# Mutating a minibinder against a bacterial four-helix bundle

The target is a bacterial four-helix bundle protein, or possibly one domain of it. Its binding site runs across the helices, mixing hydrophobic patches with charged side chains.

Target sequence: MCTLAEPSTLQKKAEIFLEKDVYPLLKNFPQSEKFSLSQEIKQSCFKLIRASVMANNLKVVKKRVEWLEEADAEKTLLLVLFGVARTQKYITQKKLL

Starting minibinder, 81 residues: SEFEEAVEEVLKKLPPEDAALFREAVEEILGEEIAAVLGEDDDDDDLREIVYFLNLFVLLLVSSNGGNISYFKRLYRRRRA

Computed backbone of the complex, before any changes:
């Protein structure tokens, strides 16, 4: 009985998230952000996934908690970066016109 | 939605006390994080899904690592205060 909470399933969901949500959204960012905001978003996504791999593979509880805290920190940073992208109007798919 | 199904699957696997913490975390943290990023009245579905995924991913990661949800709940509450 495979579930969404299994580590391999969660990692696959993160890969799909990158392919289906993050990368297509970044294509709409201007070229001036290619090596700044867009790059930072991708790097934080990679660090988030890496932190999840570390938390799932380590057996020492204290080490796992440290990597879970890192994952939470990268999530928080990503929310800030996407917030900046919205403020700059790079994310504009809420068209009601 | 896929996220609602994922939340229900996790809730079924958790002890009742952890399930209550997980449900509370989903509603409080995701609601506040979404409002912080998108604003109160936002119909940007792509950004909403991203914010929803990021928060749910971390919550699911915590739950699969032995129920450290209460520890992260305390950290989140401290940041809110």

The binder's third helix makes most of the initial contact, lying against the target's Leu10, Phe17, Leu68, Leu79 and Phe82. All structures and outcomes here are computed, not measured. Each candidate is built from and compared with the parent, the best design so far. Mutations are always in the binder.

## E33D

Glu33, in the binder's second helix, rests against the target's Leu79. Shortening it to aspartate improves predicted binding. Asp33 keeps that contact and adds a salt bridge to the target's Lys75, probably because the shorter side chain places its charge better. This candidate becomes the parent.

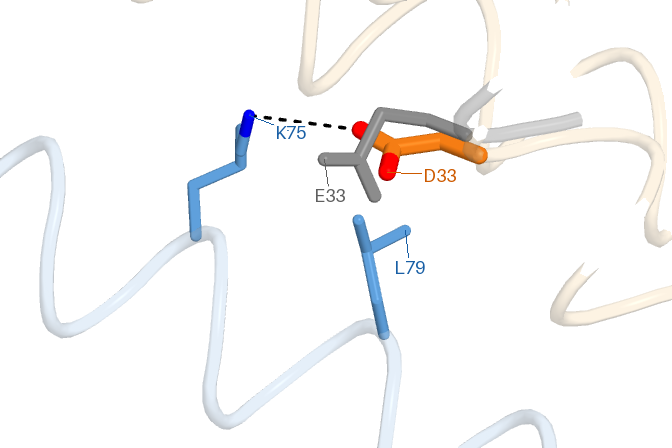
E33D beside the target's Lys75 and Leu79, with the old side chain gray, the new one orange and target residues blue. Only one of the repeated predictions is pictured each time, with dashes for its possible hydrogen bonds; the text follows the consensus of the predictions, so the two can differ.

## D43G

Asp43 sits in a binder loop and has no lasting contact with the target. The glycine candidate ranks higher and is carried forward. Gly43 has no steady partner either, so direct contacts don't explain the gain. Glycine may let the loop relax, or it may ease repulsion in this very acidic stretch.

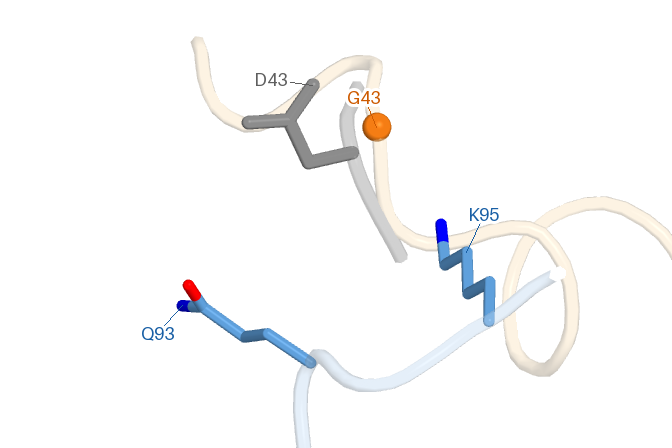
D43G with the target's Gln93 and Lys95.

## I29Q, F53D and F57Y

Ile29, in the second helix, grazes the target's Lys75. In the third, Phe53 lies against the target's Lys13 and Phe17, while Phe57 nestles among Leu10, Ala14, Leu48 and Ser52. Together, the mutations leave predicted binding unchanged, and the parent stays.

Gln29 remains peripheral, and Tyr57 adds a hydrogen bond to the target's Ser52. Asp53 forms a salt bridge with the target's Lys20 but approaches the like-charged Asp21. Gains and costs may cancel.

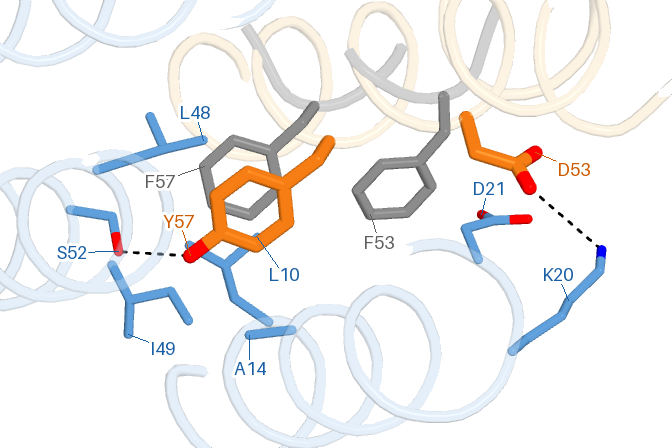
F57Y and F53D among the target's Leu10, Ala14, Lys20, Asp21, Leu48, Ile49 and Ser52.

## I29R

Ile29, at the fringe of the target's Lys75, now becomes arginine. The mutation is predicted to be tolerated, without displacing the parent. Arg29 makes a salt bridge to the target's Asp72, but repulsion from nearby Lys75 plausibly offsets it.

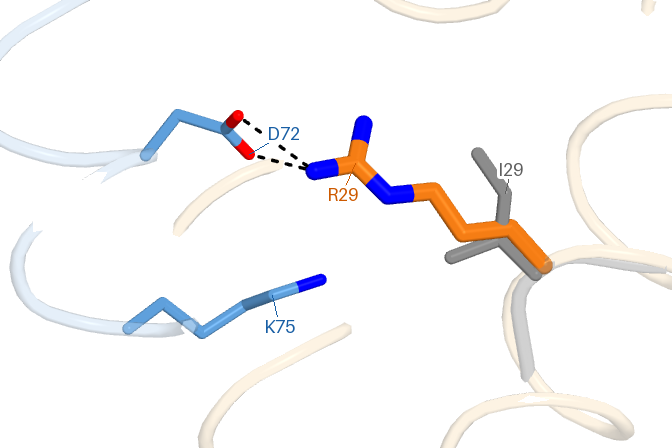
I29R with the target's Asp72 and Lys75.

## L38V

Leu38, in the second helix, makes a backbone hydrogen bond with the target's Arg86. With valine here, the candidate ranks lower and is dropped. Val38 only brushes Arg86, suggesting that the beta-branched side chain shifts the local backbone.

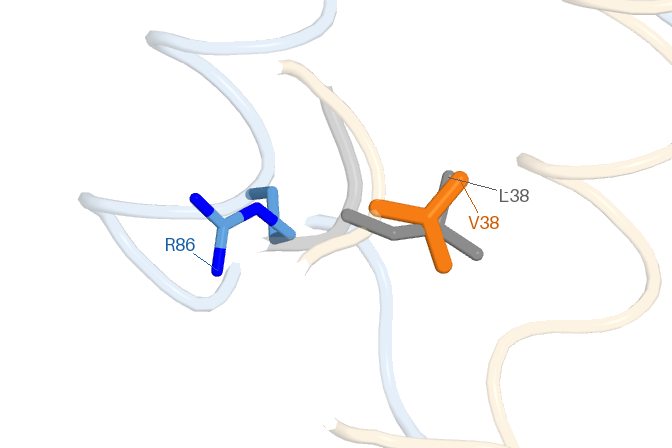
L38V beside the target's Arg86.

## E27G

Glu27, also in the second helix, has no regular partner on the target. Glycine makes no real difference to predicted binding, so the parent is retained. Gly27 is equally uninvolved, as expected away from the interface.

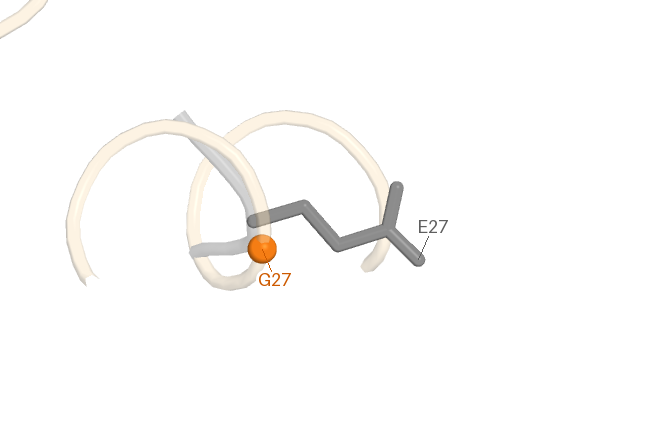
E27G, with no target residue close enough to draw.

## N65K

Asn65, in the third helix, hydrogen-bonds to the target's Asn56 and Arg64 and touches Leu68. Lysine is predicted to be damaging and is not kept.

Lys65 still reaches all of these, but the binder's Leu54 loses contact with the target's Lys75 and Leu79. The longer, positive side chain may sit poorly near Arg64 and nudge the helix.

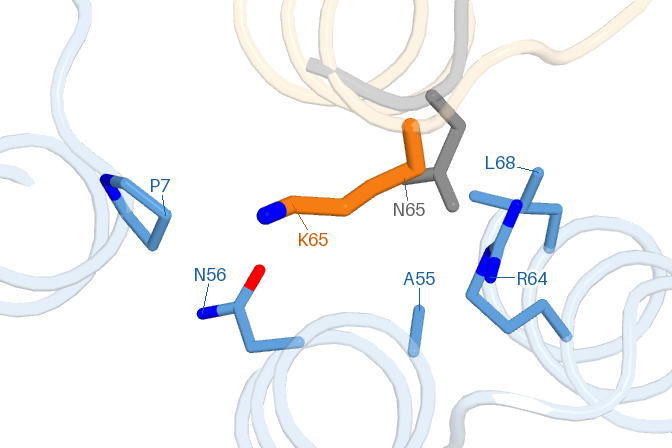
N65K among the target's Pro7, Ala55, Asn56, Arg64 and Leu68.

## V51I and F53I

In the third helix, Val51 meets the target's Leu79, and Phe53 meets Lys13 and Phe17. Making both isoleucine reduces predicted binding, so the parent stands.

Ile51 keeps its contact, while Ile53 loses Lys13. The binder's Leu54 and Leu61 also slip off the target's Leu79 and Leu10, respectively. Hydrophobic shape seems to matter, though either mutation could be responsible.

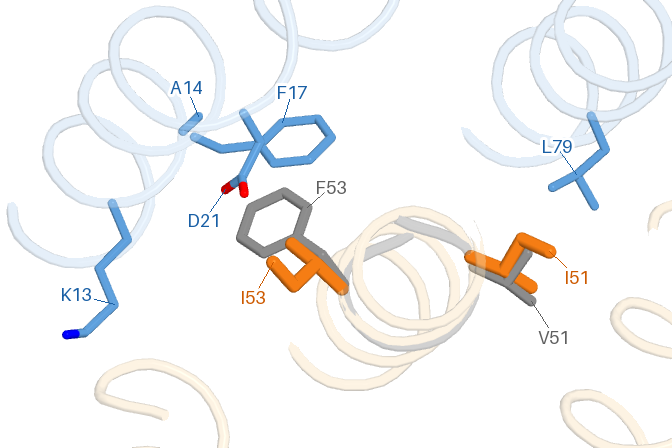
F53I and V51I with the target's Lys13, Ala14, Phe17, Asp21 and Leu79.

## L47P and F53N

Leu47, early in the third helix, contacts the target's Phe82, Arg86 and Ile91, while Phe53 covers Lys13 and Phe17. This candidate ranks far lower and is discarded, with no reliable binding arrangement predicted.

Proline could distort the helix and remove hydrophobic contact. It is the likelier cause, since a polar residue at 53 was tolerated in an earlier combination, but neither mutation is tested alone.

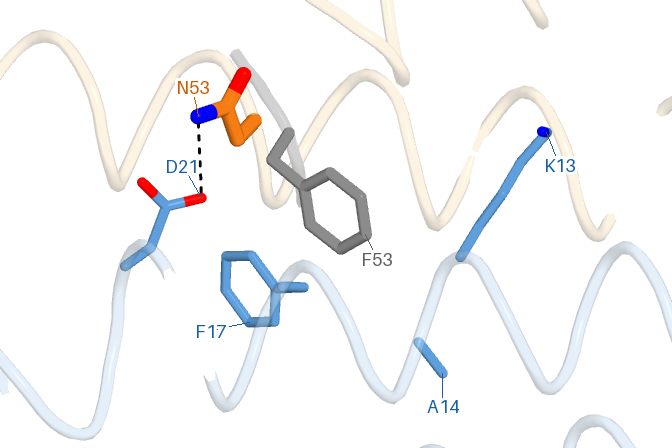
F53N with the target's Lys13, Ala14, Phe17 and Asp21.

## I50R

Ile50, in the third helix, fits against the target's Phe17, Leu25 and Phe82. Arginine sharply reduces predicted binding and is rejected. The binder can no longer be placed with confidence, probably because this oily patch cannot accommodate a long, charged side chain.

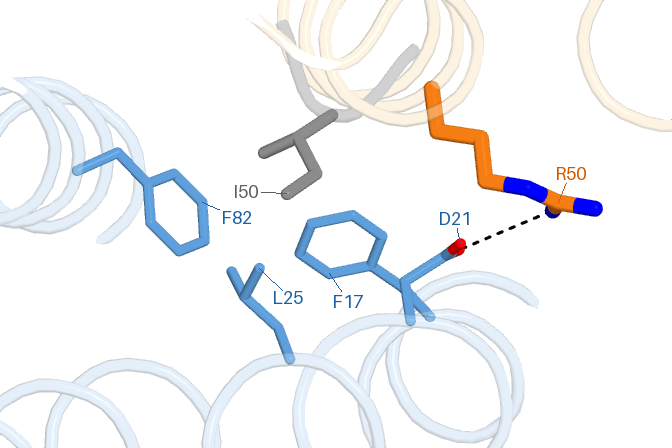
I50R with the target's Phe17, Asp21, Leu25 and Phe82.

## D42E, D44Y and S64Q

In the binder's loop, Asp42 has no stable contact and Asp44 skims the target's Ile91 and Thr92. Ser64, in the third helix, lightly touches the target's Asn56 and Arg64. The combination is predicted to be advantageous and becomes the parent.

Tyr44 lies against the target's Arg86, Ile91 and Gln93. Glu42 gains a backbone hydrogen bond with Gln93, and the binder's Gly43 pairs backbones with the target's Lys94, although Leu38 loses its bond to Arg86. Gln64 hydrogen-bonds to the target's Asn56 and the backbone of Ala5 and Glu6. Larger side chains seem to extend both ends of the interface, but their separate contributions are unknown.

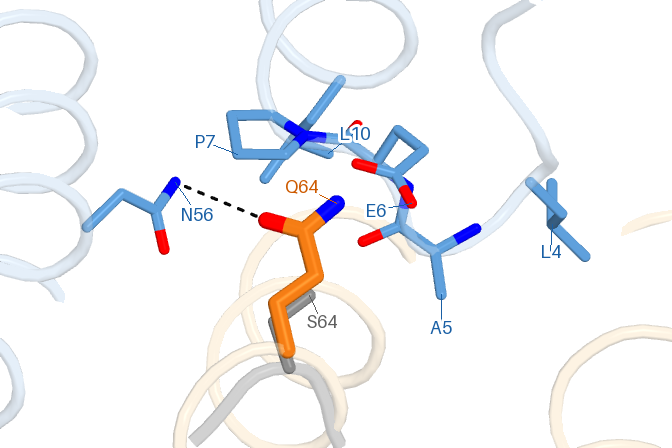
S64Q among the target's Leu4, Ala5, Glu6, Pro7, Leu10 and Asn56.

## L60V and V62T

Along the third helix, Leu60 contacts the target's Leu4, Leu10 and Lys13, and Val62 just reaches Leu68. The pair is predicted to be very damaging, yielding no dependable complex, and is set aside. Valine may be too short at 60, and both replacements are less favorable to a helix.

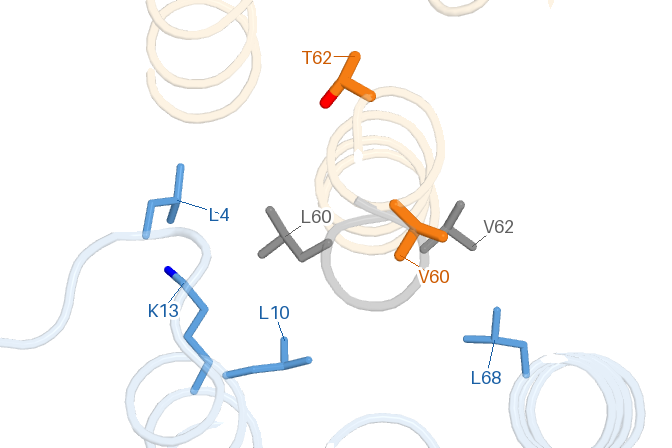
L60V and V62T laid onto the parent's pose, with the target's Leu4, Leu10, Lys13 and Leu68.

## L38Q, I50D and L54M

Leu38 now only grazes the target's Arg86. Ile50 sits against the target's Phe17 and Phe82, and Leu54 against Phe17, Lys75 and Leu78. Predicted binding falls steeply, leaving the binder's position uncertain and the parent in place. Asp50 is a natural suspect because, like arginine, it puts charge on the aromatic patch, but the other mutations may contribute.

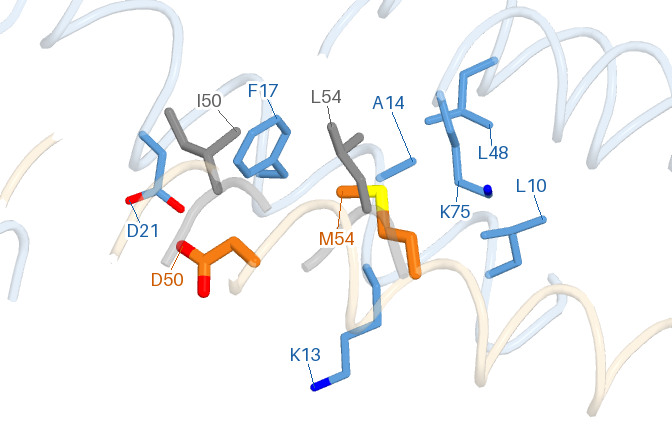
L54M and I50D with the target's Leu10, Lys13, Ala14, Phe17, Asp21, Leu48 and Lys75.

## I29F and F57Y

Ile29 borders the target's Lys75, and Phe57 fills the pocket formed by Leu10, Ala14, Leu48 and Ser52. The candidate ranks far below the parent and is dropped, with no trustworthy bound structure.

Tyr57 appeared in a tolerated combination earlier. The bulk of Phe29 may be the problem, or tyrosine may fit only with different neighbors.

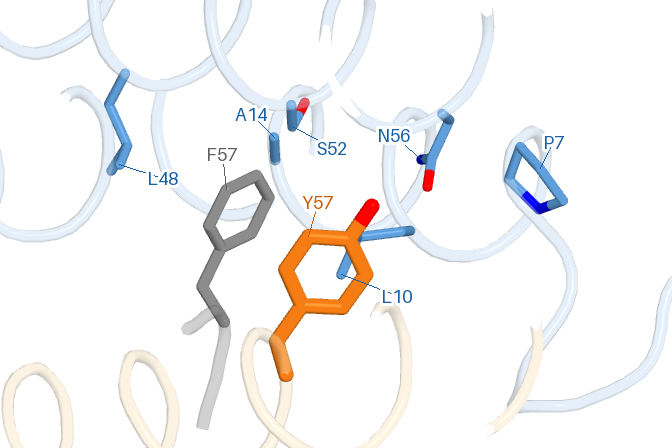
F57Y laid onto the parent's pose, among the target's Pro7, Leu10, Ala14, Leu48, Ser52 and Asn56.

## E42R

Glu42, in the loop, has a backbone hydrogen bond with the target's Gln93. Reversing its charge greatly reduces predicted binding, and the mutation is not kept. No convincing complex emerges, which a backbone contact alone doesn't explain. Arginine might be repelled by this lysine-rich end of the target.

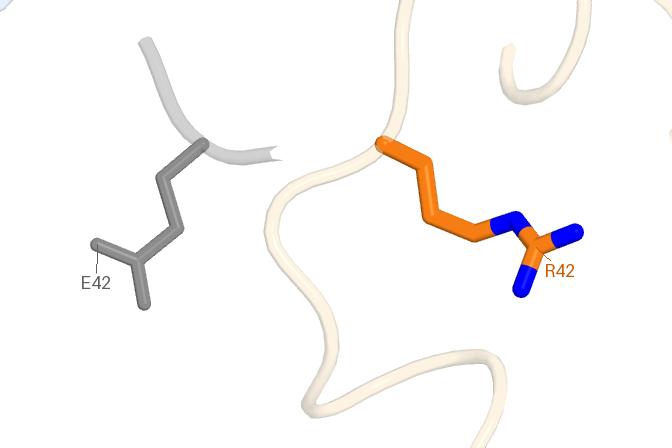
E42R laid onto the parent's pose, with no target residue near enough to draw.

## L38S, N55L and Q64P

Leu38 brushes the target's Arg86, Asn55 hydrogen-bonds to the target's Lys75, and Gln64 bonds to its Ala5, Glu6 and Asn56. These mutations rank much lower, giving no credible placement, so the parent remains. Leucine and proline cannot make those side-chain hydrogen bonds, and proline may also disrupt the third helix. The causes cannot be separated.

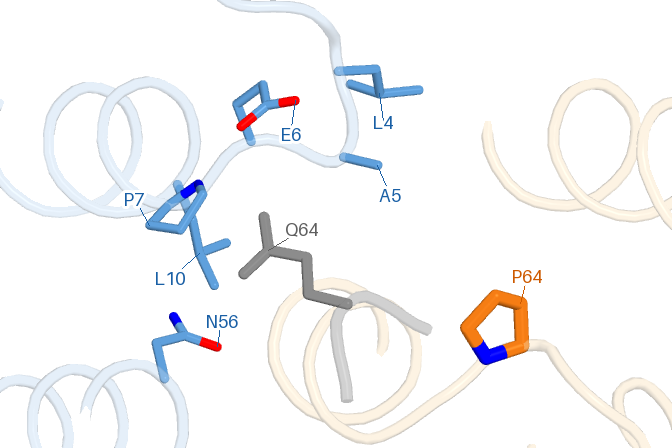
Q64P laid onto the parent's pose, with the target's Leu4, Ala5, Glu6, Pro7, Leu10 and Asn56.

## G67Q and L75V

In the fourth helix, Gly67 has no consistent contact, while Leu75 leans on the target's Glu69 and Asp72. Predicted binding is improved, and both mutations are kept.

Gln67 reaches the target's Val65 and Leu68. Val75 withdraws from the interface, and the binder's Tyr71 gains a hydrogen bond to the target's Asp72. The benefit could come from added contact, a steadier helix or less hydrophobic bulk beside acidic residues.

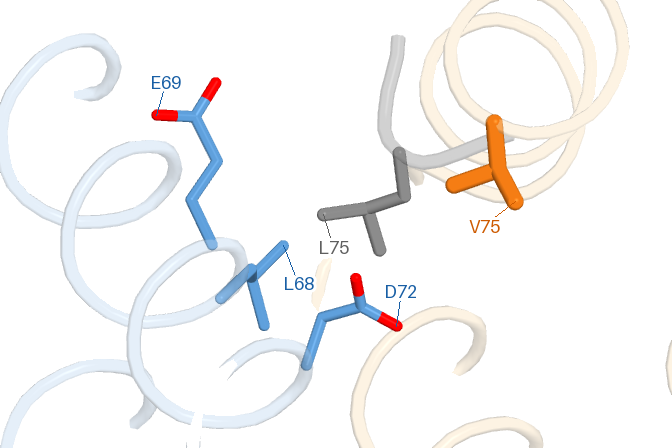
L75V with the target's Leu68, Glu69 and Asp72.

## The resulting design

The best design carries E33D, D42E, D43G, D44Y, S64Q, G67Q and L75V. It ranks far above the start, with a confidently predicted interface.

Final sequence: SEFEEAVEEVLKKLPPEDAALFREAVEEILGEDIAAVLGEDEGYDDLREIVYFLNLFVLLLVSQNGQNISYFKRVYRRRRA

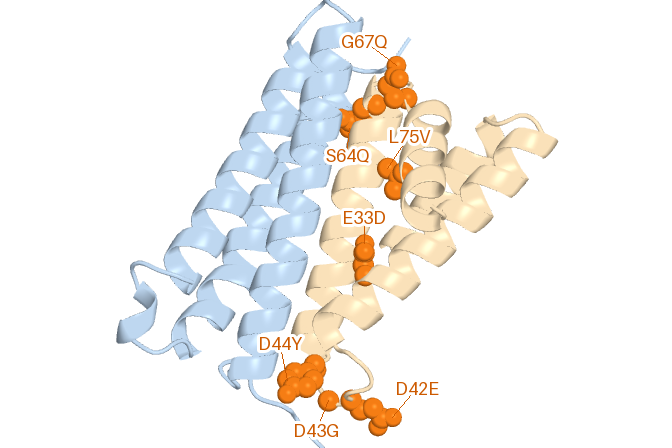
The final complex, with the target pale blue, the binder pale orange and side chains that differ from the start as orange spheres.

## What this target wants

The predictions favor a hydrophobic face on the binder's third helix. Leu47, Ile50 and Leu54 cover the target's surface around Phe17, Leu78 and Phe82, while Phe57, Leu60 and Leu61 surround the target's Leu10. Phe53 adds coverage but appears replaceable in some combinations.

Around that core, they favor aspartate at binder position 33 for the target's Lys75, and asparagine over lysine at 65. The loop does well with an acid at 42, glycine at 43 and tyrosine at 44. Glutamines at 64 and 67 and valine at 75 also belong to favored combinations, though none is tested alone.

The predictions argue against charge at 50, arginine at 42 and valine at 38. With less certainty, they also disfavor proline or additional beta-branched residues in the third helix, and new salt bridges that bring a like charge close by.